The starting design is an antibody Fv modelled against a DUF982 domain-containing protein from Hyphomicrobiales.

Target: MAEDHFEVVTIETDQPGRLANITNTRQAAERLTEKWPAAHKGALYRKAVKACVDHLRGKKDAGAVRKAFIGAAREADIFVREGRHFG

Starting design: VH: QVQLQETGGGLVQPGGSMKISCVTSGFTDGFPDVSWVRQSPGKGLEWVAEIDDDDPDETTYYAPSVKGRFTVSRDDSQNMVYLQMNNLRAEDTGIYYCAQDDLLEFSLAYWGQGTTVTVSS VL: DIVLTQTPLTLPVSPGQRATISCRASQSLTLGSISLLNWYQQKPGQPPKLLVHAASNLASGVPARFSGSGSGTDFTLTIHPVEPEDFATYYCQQYIADPLTFGGGTKLEIK

Folding the sequences together gives this model.
Amino acid sequence: MAEDHFEVVTIETDQPGRLANITNTRQAAERLTEKWPAAHKGALYRKAVKACVDHLRGKKDAGAVRKAFIGAAREADIFVREGRHFG
Amino acid sequence: QVQLQETGGGLVQPGGSMKISCVTSGFTDGFPDVSWVRQSPGKGLEWVAEIDDDDPDETTYYAPSVKGRFTVSRDDSQNMVYLQMNNLRAEDTGIYYCAQDDLLEFSLAYWGQGTTVTVSS
Amino acid sequence: DIVLTQTPLTLPVSPGQRATISCRASQSLTLGSISLLNWYQQKPGQPPKLLVHAASNLASGVPARFSGSGSGTDFTLTIHPVEPEDFATYYCQQYIADPLTFGGGTKLEIK
């Protein structure tokens, strides 16, 4: 369940020149809870954490997590792209 | 101040039906997610059902032991949550609590006082 | 279903002593840094009262003598010093998978 794949979301990390590719709820939750920019934990961040927990509980699907995670990443200004190959 | 209060418990025969209610008040951030939890000497605390305030519709969830027999519902205009219990069995006997599920704390943060349901011949 | 096993079932202590209550889960309750394990106190004739959420966060109004710790499958509630009002039954509860489940309880008794 937490390993159900969704189409990749790419975000910036705190390490210069390094990006992270997120494809499932476990990866999203690890980013949100361990590595998220502290100054950017707003309303969309909280919705993303809730979506991850809801997916674990079986209440939401992986698509709901992905959507919420993109919102949180945009709120934090670390969103890079969605999907595997964009030019 | 969040407050919950259950009503409607009593004695019912096996195979019978009963509807219990939960009055909610004091919520400031929309309508809460509400769970029903029951307690009995034989099984302790057991989560039974939940009704969430999800967009676009309210969504309900059930423990396997009651799925198909119990229905949770909500009347926002009266701040009420209901649990309709059908085809009741002796093992459904217990104290039924409604509790607020907290989105940010992932816990059952506020509980009512409980109402007793007794299923006995 | 996730099984939560509490030990001991009964814990006799005197006021002023330390009480340590364990909860072990049949599978991990931790995702990243979130540990979805809660602790509740229940006195006779009362509903459960939330003490700790997310393994270690005290609920509002809970005295500092209560503390929670642990991750993965092993969690602990500690009370020190134990006060007369703390004699009650304590339950752990997981929030990571439906059905939500509770431990069987630990009754803290006066020694």

Heavy and light chain residues carry the prefixes H: and L:, target residues carry none, and numbering runs sequentially along each chain. All structures and binding outcomes here come from computational prediction rather than measurement.

The Fv sits mainly against helices. In CDR-H2, H:E50 forms salt bridges with R57 and K59, H:D52 with K59, and H:D54 with K60. CDR-H3 lays H:F106 across V49, K50 and V53. CDR-L1 reaches A29, T33, E34 and L56, while CDR-L3 gathers around R57. Each mutant is made from the best design so far, the template, and compared with it.

The first mutant, L:L31I, is predicted to improve binding. The leucine in CDR-L1 rests against A29 and L56, and isoleucine keeps both while also reaching R26. Moving the branch closer to the backbone preserves the hydrophobic character and seems to fit this patch better. This mutant becomes the template.

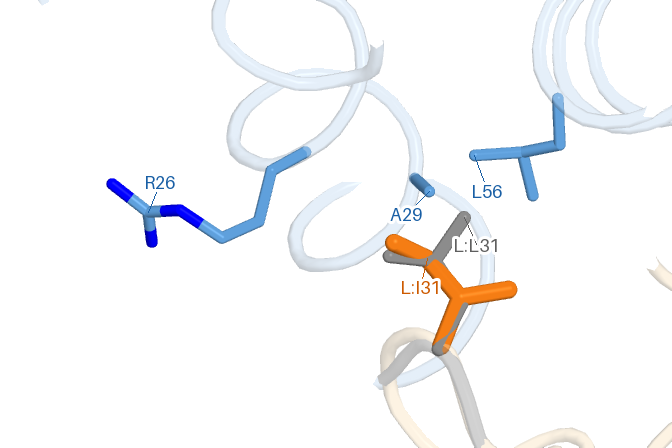
L:L31I beside R26, A29 and L56, with the old side chain in gray, the new one in orange and target residues in blue. The close-ups each come from a single predicted structure, whose polar contacts are dashed; the text goes by what most predictions agree on, which may be fewer bonds.

H:F106D is predicted to impair binding severely. The phenylalanine covers V49, V53 and part of K50, but with aspartate the complex has no reliable placement. Even with a lysine nearby, a short, charged side chain is probably a poor cover for valines.

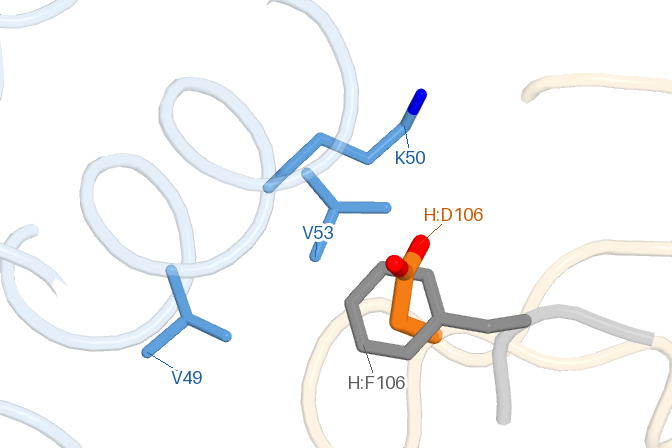
H:F106D with target residues V49, K50 and V53.

H:D101Y/L:Y95W is expected to be a much weaker binder. In the template, H:D101 has no persistent contact, while L:Y95 lies against V53 and R57 and hydrogen-bonds to the arginine. The mutant cannot be placed with confidence. Both edits add bulk, and this pair alone cannot tell us which matters more.

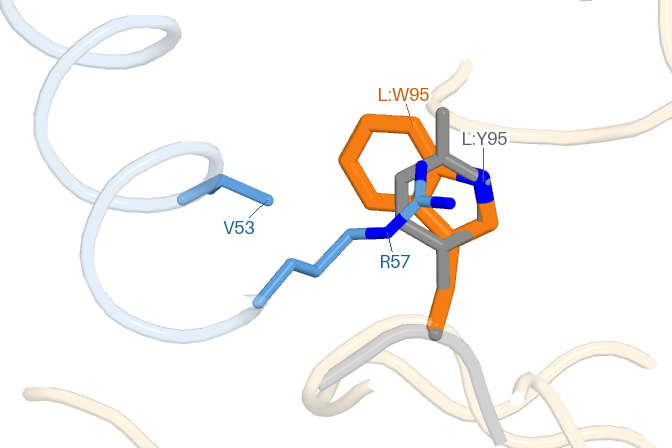
L:Y95W overlaid on the template's pose, with V53 and R57.

With L:I96V, the modelled interaction gets much weaker. The isoleucine packs against L56 and makes a backbone-to-backbone hydrogen bond with R57, whereas valine only grazes them. L:I31 also loses R26, and L:D98 no longer packs against R57. The missing methyl group may help seat both light-chain loops.

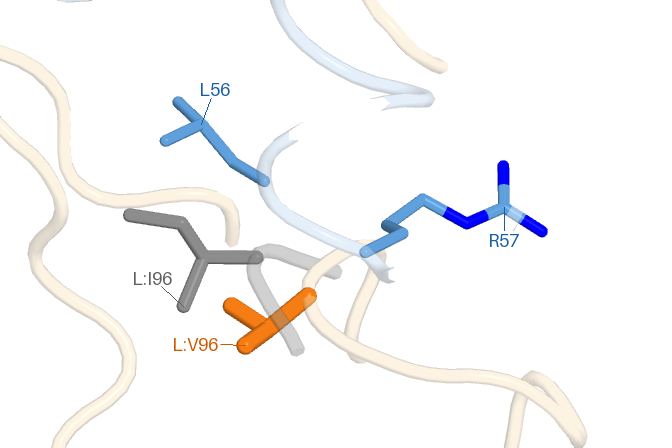
L:I96V next to L56 and R57.

H:D52F is predicted to be strongly deleterious. It removes a salt bridge to K59 and leaves no trustworthy pose. A phenyl ring cannot balance the lysine's charge, which is a likely part of the problem.

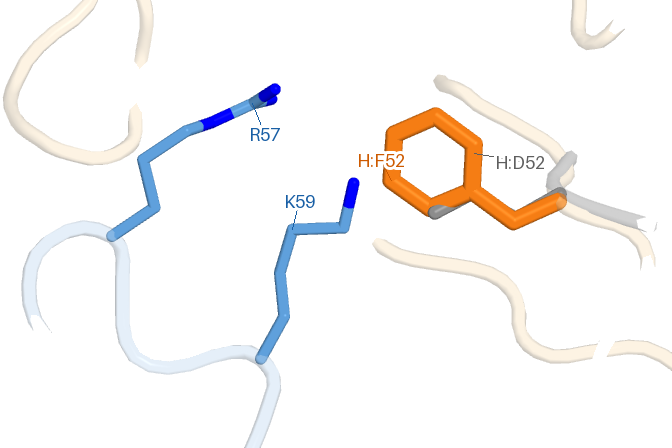
H:D52F superimposed on the template's pose, with R57 and K59.

L:I34N/L:L100Y is predicted to bind far worse. In the template, L:I34 leans on T33 and L:L100 on R57, and without them the complex is too uncertain to read. One edit makes a hydrophobic contact polar and the other enlarges a neighbor of the arginine, so either could be responsible.

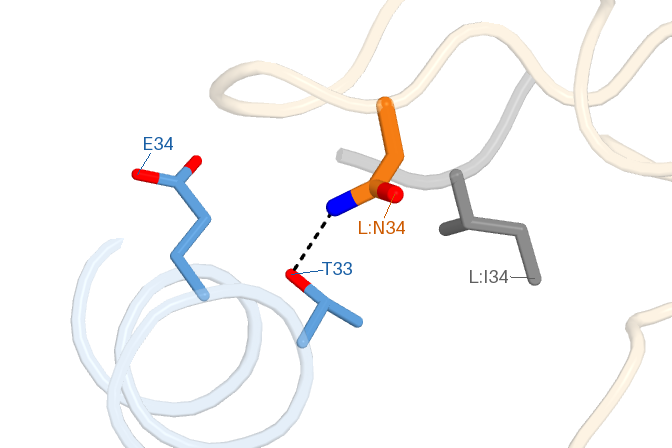
L:I34N, one edit of the pair, with T33 and E34.

H:D54S is expected to be a weaker binder. In the template, this aspartate pairs with K50 as well as K60, despite lying near the target's own acidic D54. Serine makes no lasting contact. H:D52 picks up K50, but H:F106 loses it, and L:S33 loses its hydrogen bonds to T33. The acid's attraction to the lysines apparently outweighs the nearby repulsion.

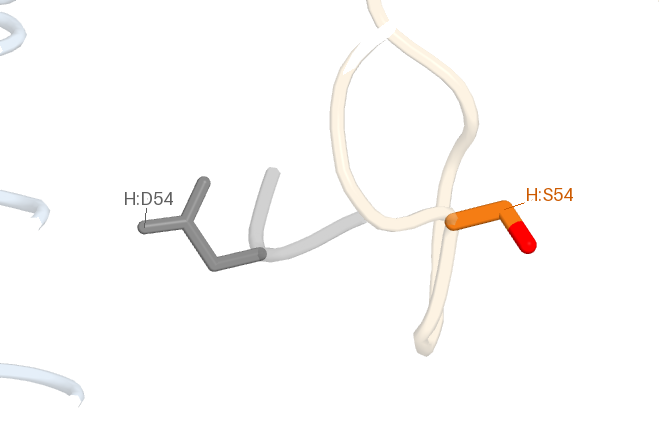
H:D54S with the template overlaid on the mutant's pose and no target residue close enough to draw.

H:D101Y, now on its own, is predicted to impair binding. The tyrosine packs against K50, where the aspartate had no regular partner. However, H:F106 loses K50, and L:I96 loses both L56 and its backbone bond to R57, so the new contact seems to come at the expense of better ones. The earlier double mutant fared worse still, suggesting that L:Y95W added a cost there.

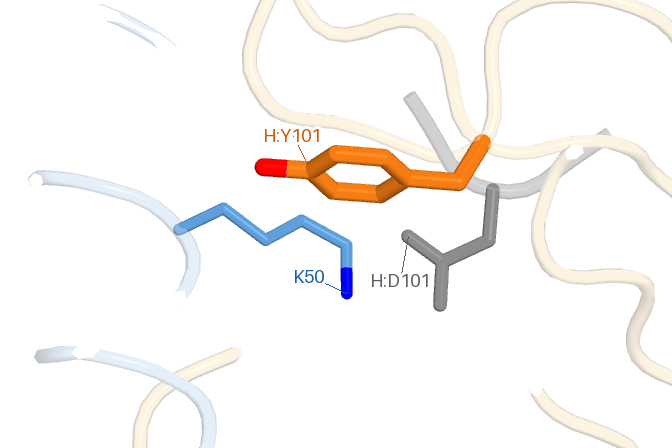
H:D101Y near K50, with the template overlaid on the mutant's pose.

For H:D54Y, the modelled interaction gets far weaker. The salt bridges to K50 and K60 go, the ring finds no stable partner, and L:I96 loses its backbone bond to R57. Like serine, tyrosine lacks the negative charge, although the contacts do not clearly explain why it costs more.

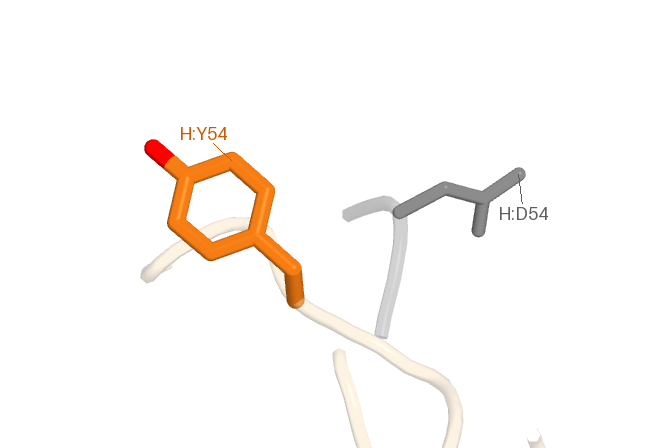
H:D54Y with the template laid onto the mutant's pose and no target residue within drawing range.

H:E50N/H:D52N is predicted to bind much worse. Replacing these acids with neutral amides removes their salt bridges to R57 and K59. H:N50 has no consistent contact, and H:N52 lies against K50 instead. H:L103 gains V53, but H:F106 loses K50 and L:S33 its bonds to T33. The edits cannot be separated, though together they suggest that this basic patch needs charge as well as polarity.

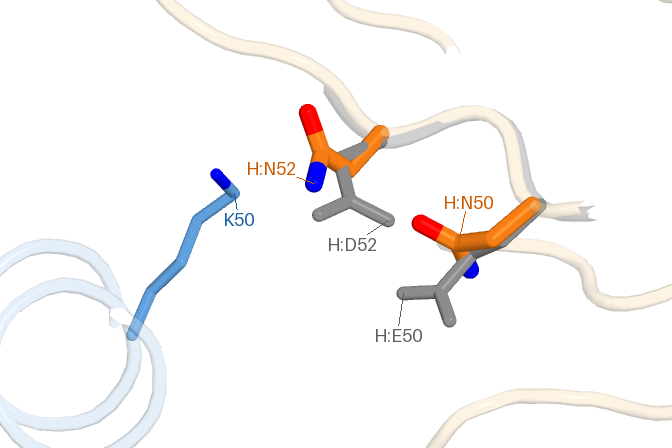
H:E50N/H:D52N with K50, the template overlaid on the mutant's pose.

L:S33E/L:Y95F is predicted to be deleterious. The serine's hydrogen bonds to T33 disappear, and the glutamate sits against E34, bringing like charges together. Phenylalanine keeps the packing on V53 and R57 but lacks the hydroxyl that bonds to the arginine. Either change could account for the decline.

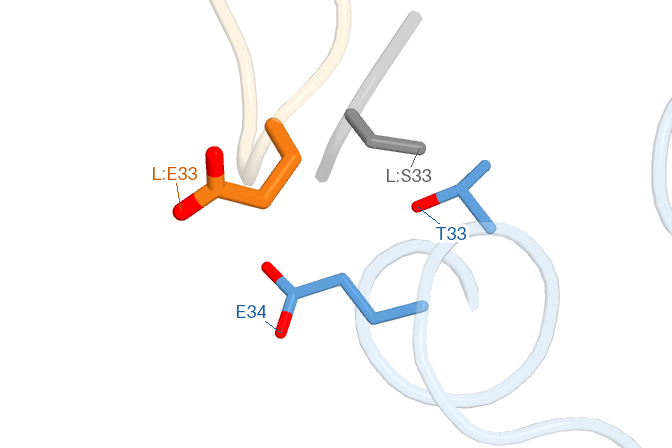
L:S33E, one edit of the pair, beside T33 and E34.

L:Y95G is expected to be a far weaker binder. Glycine makes a backbone hydrogen bond to R57, but the ring's packing is gone. The losses spread: H:E50 parts from R57, L:I31 from R26 and L:I96 from L56. The tyrosine may hold the arginine in place for its other partners.

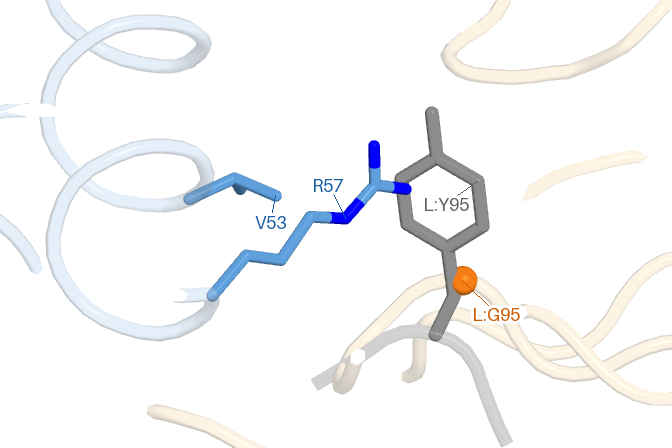
L:Y95G with V53 and R57.

L:A97T is predicted to bind worse. The alanine only brushes L56 and R57, and threonine brushes R57 alone. Such marginal contacts do not explain the result, though a beta-branched residue might disturb the shape of CDR-L3.

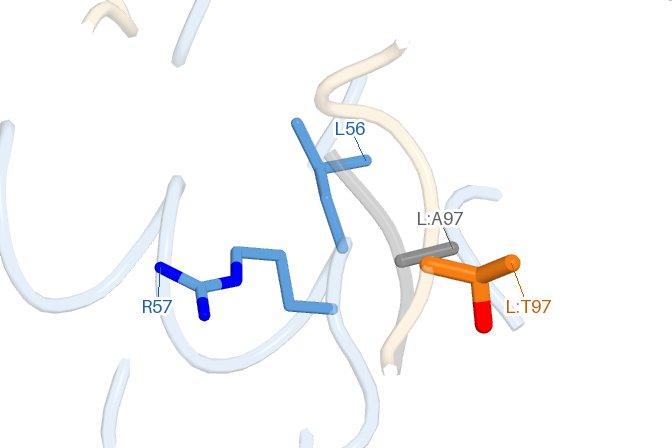
L:A97T near L56 and R57.

L:L36D is predicted to impair binding greatly. Leucine meets V53, and with aspartate no dependable pose emerges. As with H:F106D, the likely penalty is pressing a charge against a hydrophobic surface.

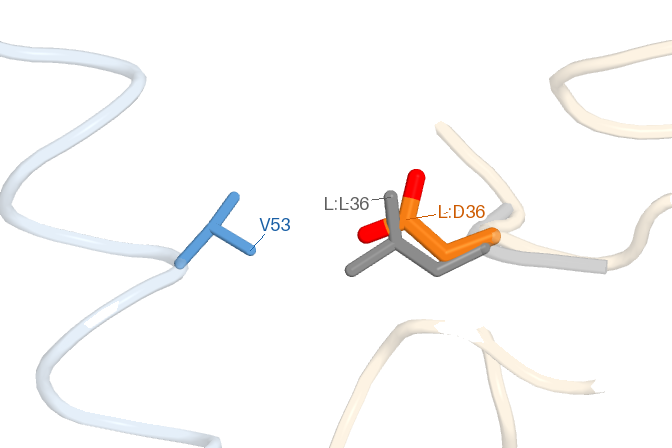
L:L36D laid onto the template's pose, with V53.

With L:Y95R, the modelled interaction weakens sharply. The ring's packing and hydrogen bond give way to a positive charge close to R57. The interface shifts, with H:D52 reaching K50, H:L104 reaching Y45 and L:I31 reaching A2, while H:F106 loses K50 and L:S33 its bonds to T33. Repulsion between the arginines probably compounds the loss of the tyrosine.

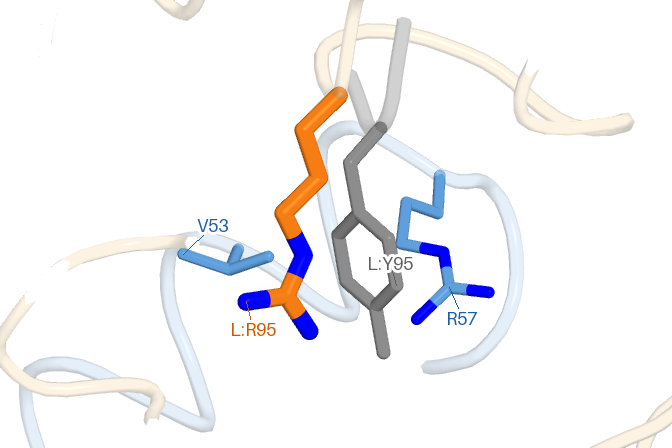
L:Y95R with V53 and R57.

H:D54E/L:S33A is expected to be a stronger binder. The longer glutamate keeps the salt bridges to K50 and K60 and remains near the target's D54. Alanine gives up the serine's bond to the T33 backbone, but it packs against T33 and E34 and hydrogen-bonds to both through its own backbone. The pair plausibly combines retained charge with a closer fit, though neither edit can be credited alone. Both enter the template.

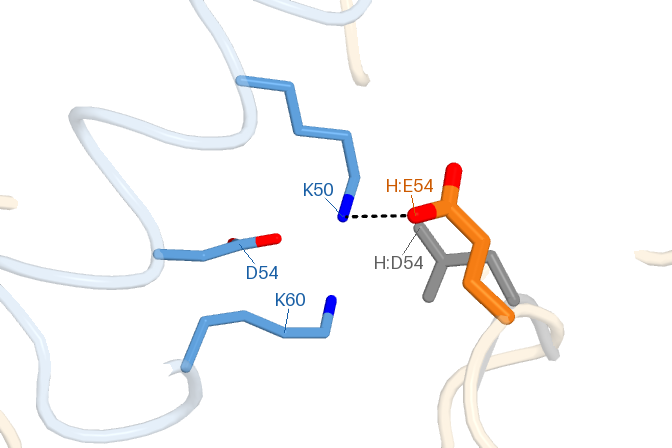
H:D54E, one edit of the pair, with target residues K50, D54 and K60.

L:A33Q is predicted to be highly deleterious. Alanine's packing and backbone bonds are lost, and glutamine merely skims E30 and E34. Taken with the glutamate mutant, this suggests that a long side chain keeps the loop from settling against the helix, even when it is uncharged.

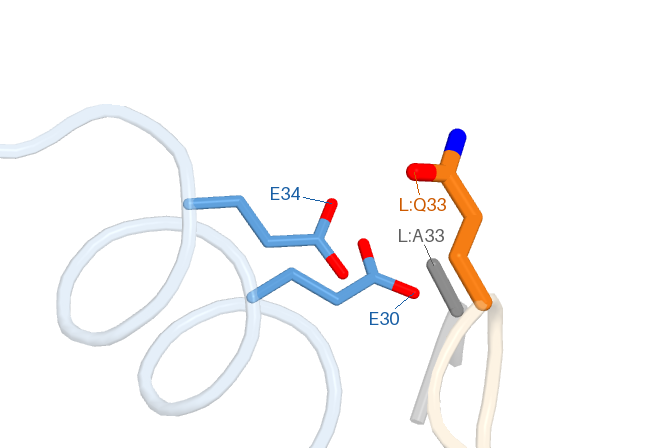
L:A33Q near E30 and E34, with the template overlaid on the mutant's pose.

L:D98N is predicted to bind better. Asparagine still packs against R57 and trades the aspartate's salt bridge for a hydrogen bond. H:Y61 gains a hydrogen bond to the K59 backbone, while H:D101 loses a salt bridge to R57 that it makes in the current template, and L:I96 loses its backbone bond. The contacts do not fully explain the gain, but with H:E50 already pairing with R57, a neutral partner may be enough here. The edit is kept.

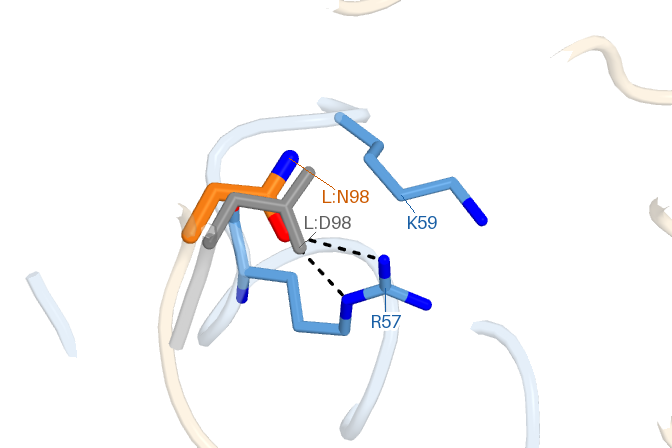
L:D98N with R57 and K59.

The best design overall therefore carries H:D54E, L:L31I, L:S33A and L:D98N. It is predicted to bind far better than the starting design, and its interface is modelled with confidence.

Final design: VH: QVQLQETGGGLVQPGGSMKISCVTSGFTDGFPDVSWVRQSPGKGLEWVAEIDDEDPDETTYYAPSVKGRFTVSRDDSQNMVYLQMNNLRAEDTGIYYCAQDDLLEFSLAYWGQGTTVTVSS VL: DIVLTQTPLTLPVSPGQRATISCRASQSLTIGAISLLNWYQQKPGQPPKLLVHAASNLASGVPARFSGSGSGTDFTLTIHPVEPEDFATYYCQQYIANPLTFGGGTKLEIK

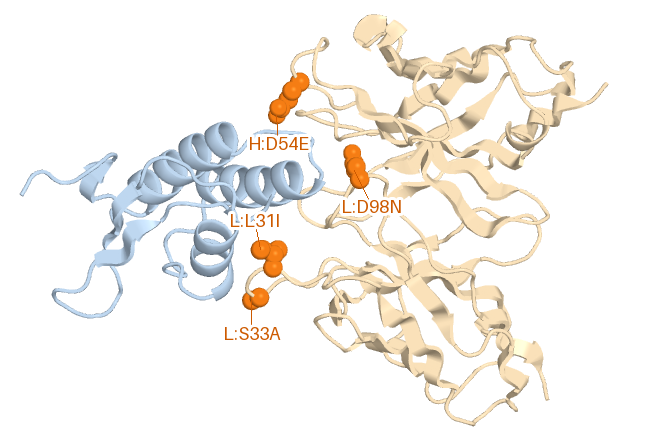
The final complex, with the target in pale blue, the binder in pale orange and the side chains that differ from the start as orange spheres.

The predictions favor a binder that meets the target's basic patch with acids. In the final model, H:E50 pairs with R57 and K59, H:D52 with K59, H:E54 with K60, and H:D33 with K50 and K59. Every mutant that removes an acid from H:50, H:52 or H:54 is predicted to bind worse.

Beside that patch, the models favor hydrophobic cover: H:F106 over V49 and V53, L:L36 on V53, and isoleucines at L:31 and L:96 around L56. R57 is best served by the ring and hydroxyl of L:Y95, with a neutral amide at L:98. Against T33 and E34, a small residue at L:33 appears to let the backbone come close.

The changes to avoid, by these predictions, are acids facing the valines, a positive charge beside R57, long side chains at L:33, added bulk at H:101 or L:97, and trimming L:I96 or L:Y95. The edits that are carried forward all stay close to the size of the residues they replace.